The starting design was a 65-residue minibinder that laid two strands, their neighbouring loops and its third helix against subunit A of glutamine-hydrolyzing GMP synthase from Methanobrevibacter smithii. All structures and binding outcomes here were predicted, not measured.

Target: MTILVINNKGQYNHRIQRSLQYLKIPTELVPNTLSIEEIEAKNPIGLILGGGPSIEGAGNSEEYIKHFDIPILGICLGHQLIAKAYGGQIDTSNTESYAKVEINIVNDENLFSGLAPKMEVWSSHKDEVKSIPDDFEILANSNLCDVESFKHTEKDVYGIQFHPEVHHTPKGSTIFENFYEICKKRCNND

Starting binder: QPEEEFVERYDTYAELAAALQREFPGASFEQADDETIDIDFPDGVDSGKVLVVHRLIYAFRKKLQ

Structure prediction before any mutation:
Amino acid sequence: MTILVINNKGQYNHRIQRSLQYLKIPTELVPNTLSIEEIEAKNPIGLILGGGPSIEGAGNSEEYIKHFDIPILGICLGHQLIAKAYGGQIDTSNTESYAKVEINIVNDENLFSGLAPKMEVWSSHKDEVKSIPDDFEILANSNLCDVESFKHTEKDVYGIQFHPEVHHTPKGSTIFENFYEICKKRCNND
Amino acid sequence: QPEEEFVERYDTYAELAAALQREFPGASFEQADDETIDIDFPDGVDSGKVLVVHRLIYAFRKKLQ
Repeated sequence: MTILVINNKGQYNHRIQRSLQYLKIPTELVPNTLSIEEIEAKNPIGLILGGGPSIEGAGNSEEYIKHFDIPILGICLGHQLIAKAYGGQIDTSNTESYAKVEINIVNDENLFSGLAPKMEVWSSHKDEVKSIPDDFEILANSNLCDVESFKHTEKDVYGIQFHPEVHHTPKGSTIFENFYEICKKRCNND
Repeated sequence: QPEEEFVERYDTYAELAAALQREFPGASFEQADDETIDIDFPDGVDSGKVLVVHRLIYAFRKKLQ
């Protein structure tokens, strides 16, 4: 029952894997160049799309987003890739964001369970989602970024712009625990 | 650009990580794989320093392309 972490070449992809390992969640960090068939052969219960320097360097990540029905969490670049894949708008932020930020949690049903109303997070990005796609809803915002997190209204597809995998996001492990519960619920409900 | 001048002196991520460790002794830098430097900033780190570090790594990545 493995969550695959897609390595999009960001600075923190190995920390995503380590966060899951620390929580005793079965996981594997894999290249973003694996084919759909190679991903399927690993029989994952969920995908986490890691951060990276550019959309152009994201390999097959868009194909994974469009093909798989298992839960998907996009972190930083992965969040932007999901928005783009569903028709959202990505553009450069007014300022680059590299610091601790307080986010406002406006929906705490699944991914943010136990974390409302506010959470301190580590931000490390220069691009942001300017508009979310149709059939998505906002889960969190901040004074610096209107779209800190979203989810698809019908699918278990989630995005977060911040980094739960670093110690500067003190409650980041709860995000990974909540995502794992979403993945397990999908498996158990047949 | 100051970032480009800094990274011009280094040819590998290992060299860059060592240089970053000298320049930013309050943080730690460890090569995580062939193209990744794992960074651990101290609590209370200045956001300007975080920005400079990320710009240096970005400039280095572009240099190698």

On the binder's second strand, Asp38 paired with target Arg15 and Arg18. In the following loop, Phe41 rested on target Trp122. Helix 3 set Val50, Leu51 and His54 against target Tyr98, while its Arg55 formed a salt bridge with target Glu96. This design was the first reference, the running best on which mutations were made.

Round 1 tested F41M+H54R, whose predicted binding trailed that of the reference. Binder Phe41 had covered target Trp122, and binder His54 had hydrogen-bonded to target Ser124. The variant could not be placed reliably, so no new contacts explained the loss.

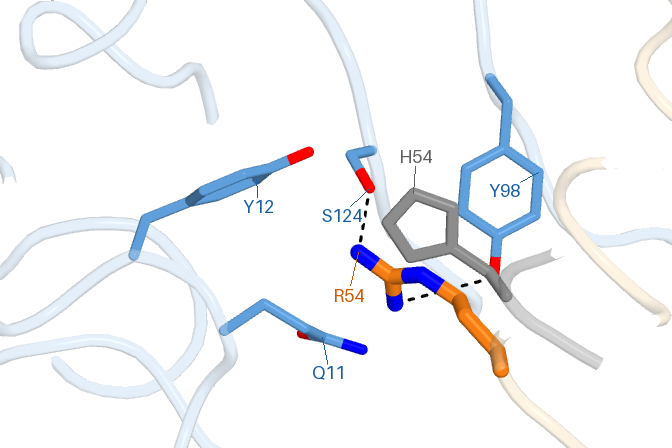
H54R near target Gln11, Tyr12, Tyr98 and Ser124, with the old side chain gray, the new one orange and target residues blue. These views use one predicted model apiece and draw its polar contacts as dashes; the text goes by what most predictions agree on, which may be fewer bonds.

In round 2, introducing A32F+L51E raised predicted affinity, and the variant became the reference. On strand 1, Phe32 reached target Arg18 as well as His14, which alanine had already touched. Binder Glu51 kept leucine's contacts with target Glu96 and Tyr98. The larger ring may have helped, but neither mutation was tested alone.

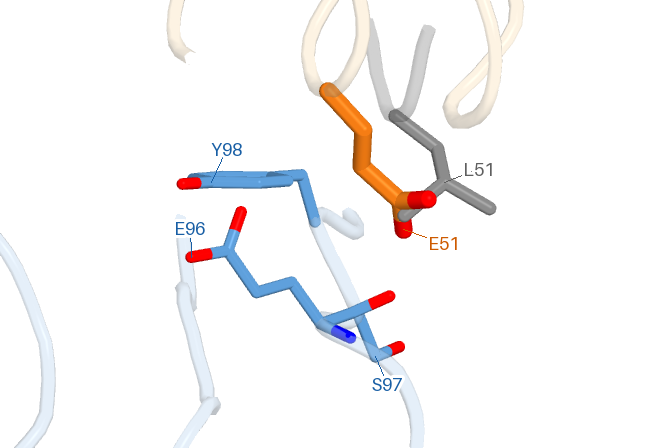
L51E beside target Glu96, Ser97 and Tyr98.

When the binder carried E51M+Y58E in round 3, its computed affinity fell. In helix 3, Met51 retained target Tyr98 but left Glu96, and position 58 traded packing on target Pro53 for a salt bridge with Lys126. Binder Asp38 also lost its hydrogen bond to target His14, so the new charge pair apparently did not cover the losses.

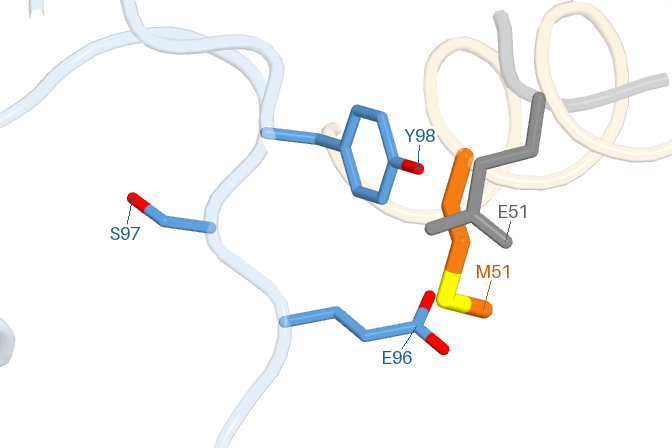
E51M beside target Glu96, Ser97 and Tyr98.

What D38Q+D43N produced in round 4 was far weaker predicted binding. Both mutations replaced an acid with a neutral amide, and no dependable pose emerged. Binder Asp38 had paired with target Arg15 and Arg18, and loop residue Asp43 had hydrogen-bonded to target His168. Removing charge opposite the arginines was a plausible cause.

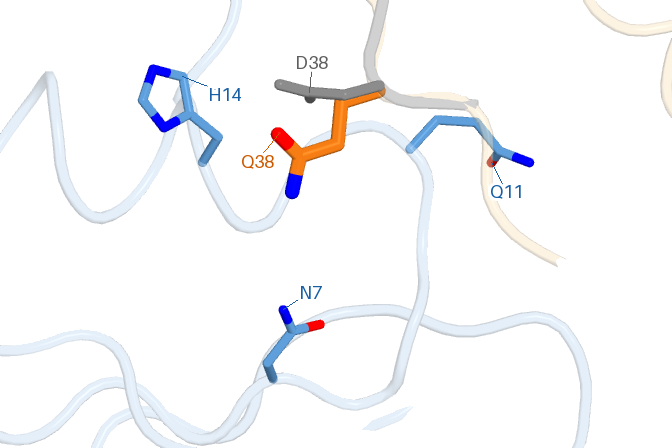
D38Q with target Asn7, Gln11 and His14, the old binder laid onto the new pose.

Carrying E5A+F32V+I39P+H54V in round 5, the binder formed a stronger modelled interaction and became the reference. On strand 2, Pro39 kept isoleucine's contact with target Gln11 and added Tyr12, while its backbone hydrogen bond moved from target Arg15 to Tyr12. Binder Val32 gave up target Arg18 but gained a backbone bond to His14. Binder Val54 only grazed the surface where histidine had bonded to target Tyr12 and Tyr98, and position 5 made no lasting contact either way. Proline's rigid ring may have suited the strand, though the credit could not be divided.

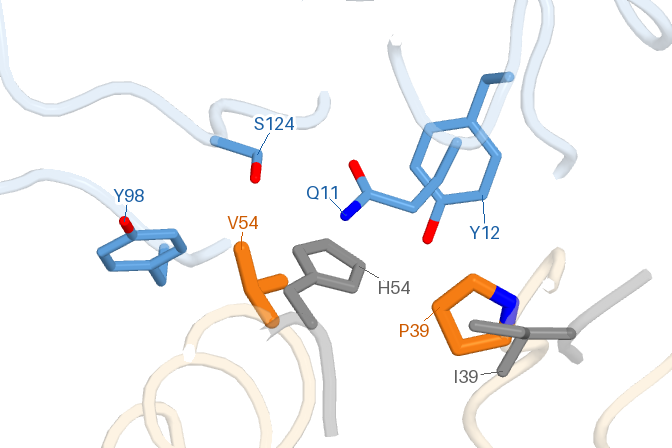
H54V and I39P among target Gln11, Tyr12, Tyr98 and Ser124.

With Q1G+E51M+R61Q in round 6, predicted binding was essentially unaffected, and the reference stood. Binder Met51 removed a like charge near target Glu96 while staying on Tyr98. In helix 3, Gln61 preserved arginine's hydrogen bond to the backbone of target Lys9. Binder position 1 remained outside the interface.

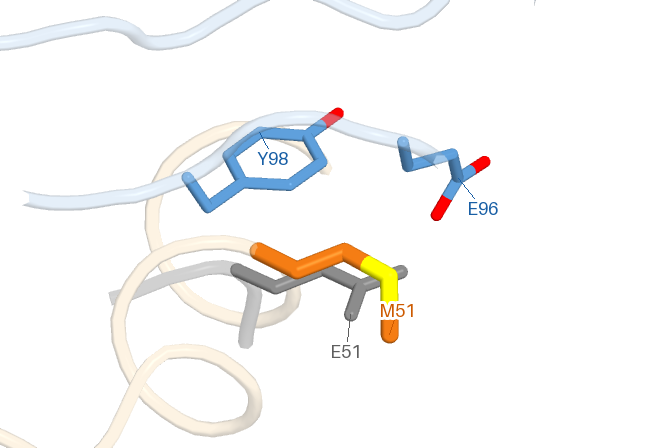
E51M near target Glu96 and Tyr98.

In round 7, predicted binding by E30Q+D38Q+V50W fell far behind the reference, and the pose changed. Binder Glu30 and Asp38 had paired with target Arg18 and Arg15, respectively. Now Gln30 had no steady partner, Gln38 bonded to target Ser97 and Ser124, and Trp50 lay on target Ser124, His125 and Lys126 instead of Tyr98 and Trp122. Lost charges, added bulk or both may have displaced the binder.

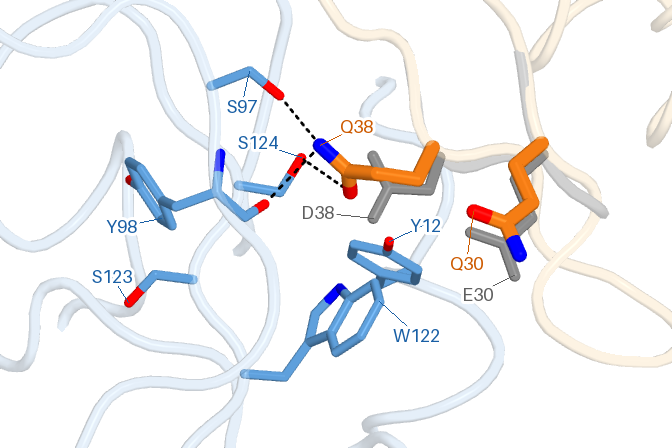
D38Q and E30Q with target Ser97, Tyr98, Trp122 and Ser124, the old binder laid onto the new pose.

Introducing E51M+Y58E+R61Q in round 8 raised computed affinity, and this design became the reference. Binder Met51 again relieved the like charge by target Glu96, and Gln61 held the target's Lys9 backbone while settling on Pro53. Binder Glu58 merely brushed target Gln11 and Pro53, where tyrosine had packed. Comparison with round 6 pointed toward Y58E, although its contacts offered no reason and Q1G also differed. Since E51M+Y58E had lost in round 3, any benefit seemed to depend on the surrounding sequence.

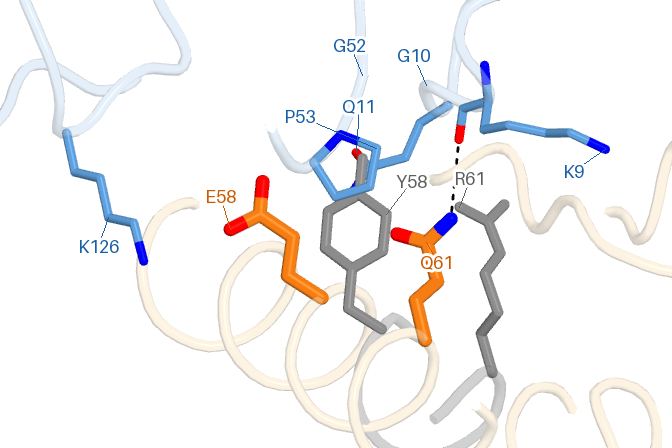
Y58E and R61Q near target Lys9, Gln11, Pro53 and Lys126.

When the binder carried V32A+P39I+V45P+V54H in round 9, expected affinity fell steeply, with no credible pose. Three mutations restored starting residues, shrinking the side chain by target His14 and enlarging those by Tyr12 and Tyr98. The other put proline in the loop where Val45 had touched target Trp122, possibly distorting it.

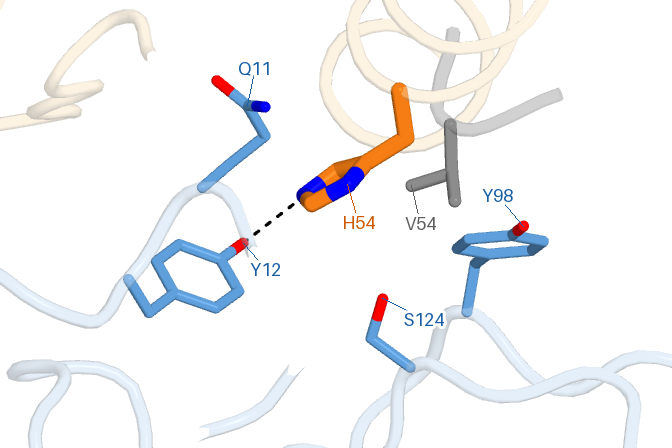
V54H among target Gln11, Tyr12, Tyr98 and Ser124.

In round 10, M51E+R55E+Q61R produced weaker predicted binding. Binder Glu55 exchanged the salt bridge to target Glu96 for one to Lys126, while Arg61 kept glutamine's contacts. Both new glutamates lay close to target Glu96, which suggested repulsion.

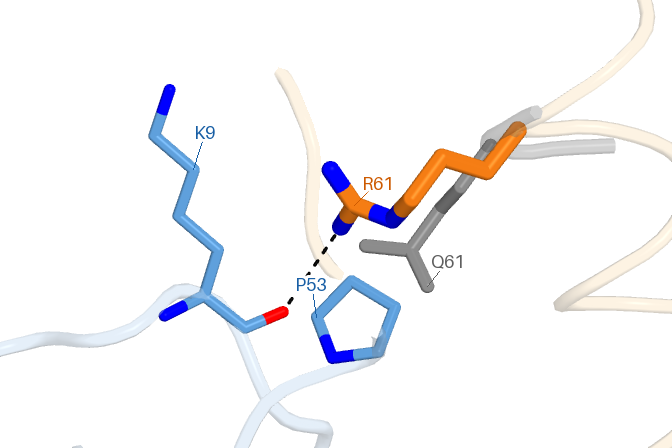
Q61R beside target Lys9 and Pro53.

Carrying V32L+P39F+D40Q+D43G in round 11, the binder formed a far weaker modelled interaction. It had given up Pro39, which fitted against target Gln11 and Tyr12, and Asp40, which engaged target Arg15 and His167. The new placement was too uncertain to show which change mattered.

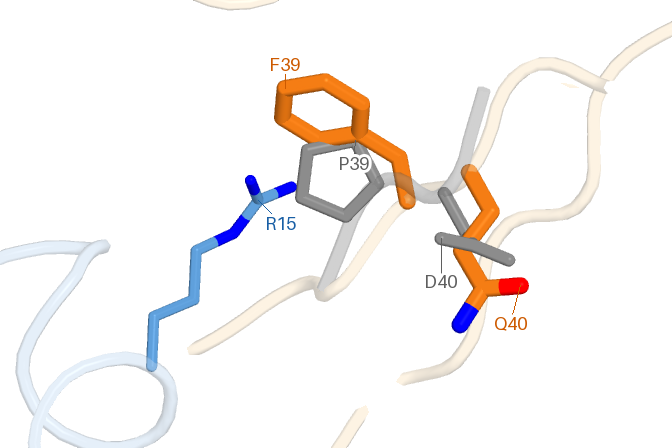
P39F and D40Q with target Arg15, the old binder laid onto the new pose.

With E35D+P39F+D43E+Q61K in round 12, predicted binding suffered badly. The binder's shorter Asp35 lost the salt bridge to target Lys9, and its Lys61 lost the hydrogen bond to that residue's backbone. Binder Phe39 kept target Gln11 but left Tyr12. A new salt bridge from binder Glu43 to target Lys100 apparently could not compensate.

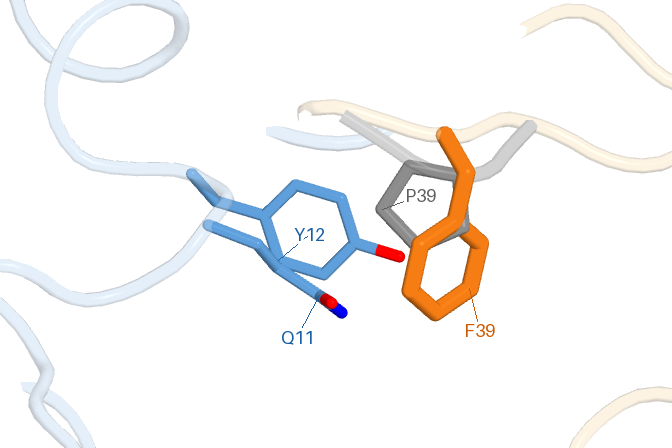
P39F beside target Gln11 and Tyr12.

In round 13, computed binding by V50M+R55N trailed the reference widely. Binder Val50 had spanned target Tyr98 and Trp122, whereas methionine touched only Trp122. Neutral Asn55 replaced the salt bridge to target Glu96 with a hydrogen bond to Lys126. Either change could have loosened helix 3.

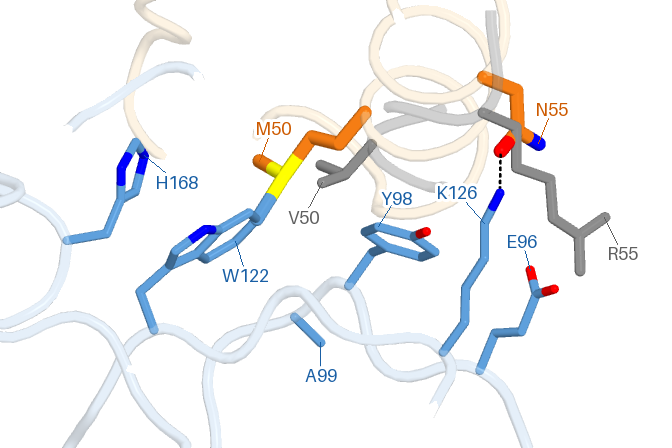
V50M and R55N near target Glu96, Tyr98, Trp122 and Lys126.

Introducing P39F+Q61R in round 14 sharply lowered predicted affinity. Binder Phe39 kept the backbone bond to target Tyr12 but no longer packed against it, and neighbouring Asp38 lost target Tyr12 and His14. Binder Arg61 lost the bond to target Lys9. The bulky ring may have shifted strand 2, though its effect was not isolated.

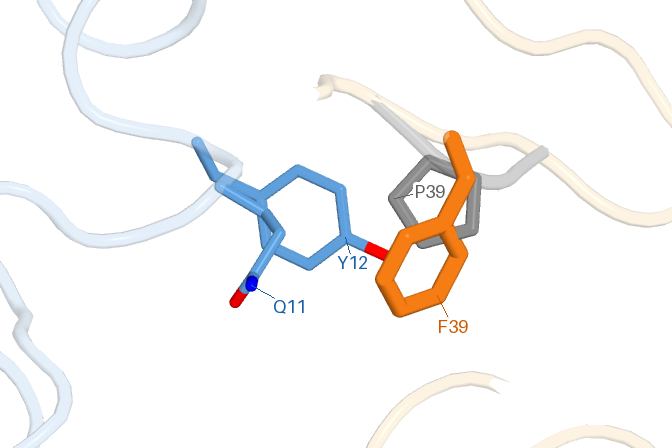
P39F with target Gln11 and Tyr12.

When the binder carried P42E+V50E+V54R+R55E in round 15, expected affinity dropped heavily, and no reliable complex was found. Charged side chains replaced both valines that had rested on target Tyr98, and the partner of target Glu96 was reversed in charge. Burying charge probably carried a cost, while binder Pro42 had only skimmed target His168.

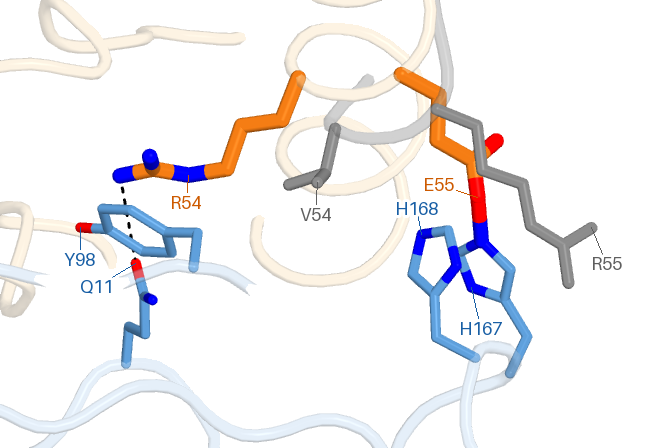
R55E and V54R with target Gln11, Tyr98, His167 and His168, the old binder laid onto the new pose.

What F41V+V50M+I57L produced in round 16 was far weaker modelled binding. The binder's smaller Val41 no longer reached target Trp122, and its Met50 again missed target Tyr98. Binder Leu57 stayed on target Gln11. All three remained hydrophobic, which suggested that shape mattered too.

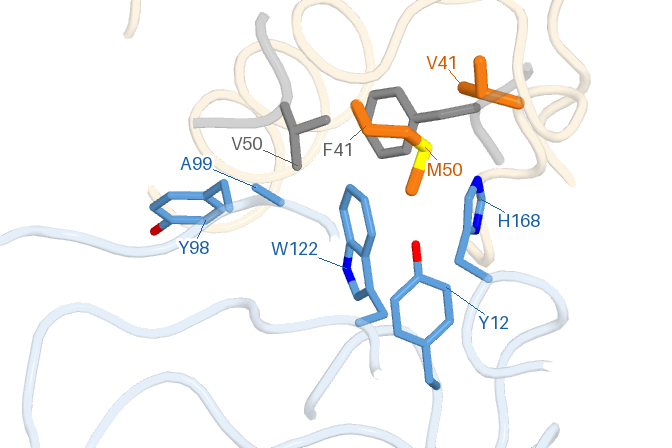
F41V and V50M near target Tyr98, Trp122 and His168.

Carrying P39L+M51R+Q61R in round 17, the binder formed a much weaker predicted interaction. The mutated positions kept their partners, and Leu39 even added a backbone bond to target Arg15, so these contacts did not explain the result. Binder Asp38 did lose target Tyr12 and His14, hinting again at a shifted strand.

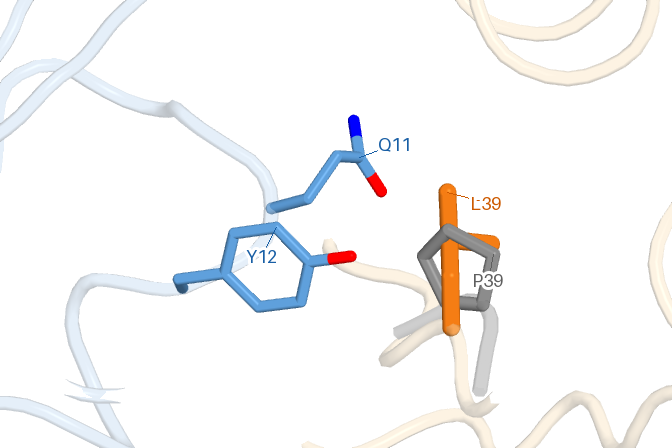
P39L beside target Gln11 and Tyr12.

The best design was that of round 8, predicted to bind far better than the start. It carried E5A+A32V+I39P+L51M+H54V+Y58E+R61Q.

Final binder: QPEEAFVERYDTYAELAAALQREFPGASFEQVDDETIDPDFPDGVDSGKVMVVVRLIEAFQKKLQ

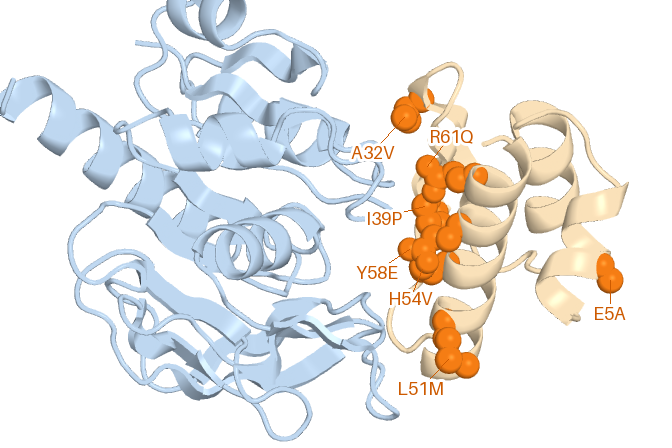
The whole final complex, with the target pale blue, the binder pale orange and side chains that differ from the start as orange spheres.

The predictions favored binder acids opposite the target's basic residues: Glu35 for target Lys9, and Asp38 and Asp40 for target Arg15. Between the aspartates they favored Pro39 against target Gln11 and Tyr12, with binder Val32 nearby on target His14. The target's aromatic Tyr98 and Trp122 were best served by a hydrophobic binder face of Phe41, Val45, Val50, Met51 and Val54. Helix 3 also supplied Arg55 for target Glu96, Ile57 for target Gln11 and neutral Gln61 for the target's Lys9 backbone.

The predictions disfavored variants that neutralized binder Asp38, replaced Pro39, shrank Phe41, enlarged or charged Val50, or removed the positive charge at position 55. Because every round combined mutations, these preferences remained inferences from recurring patterns.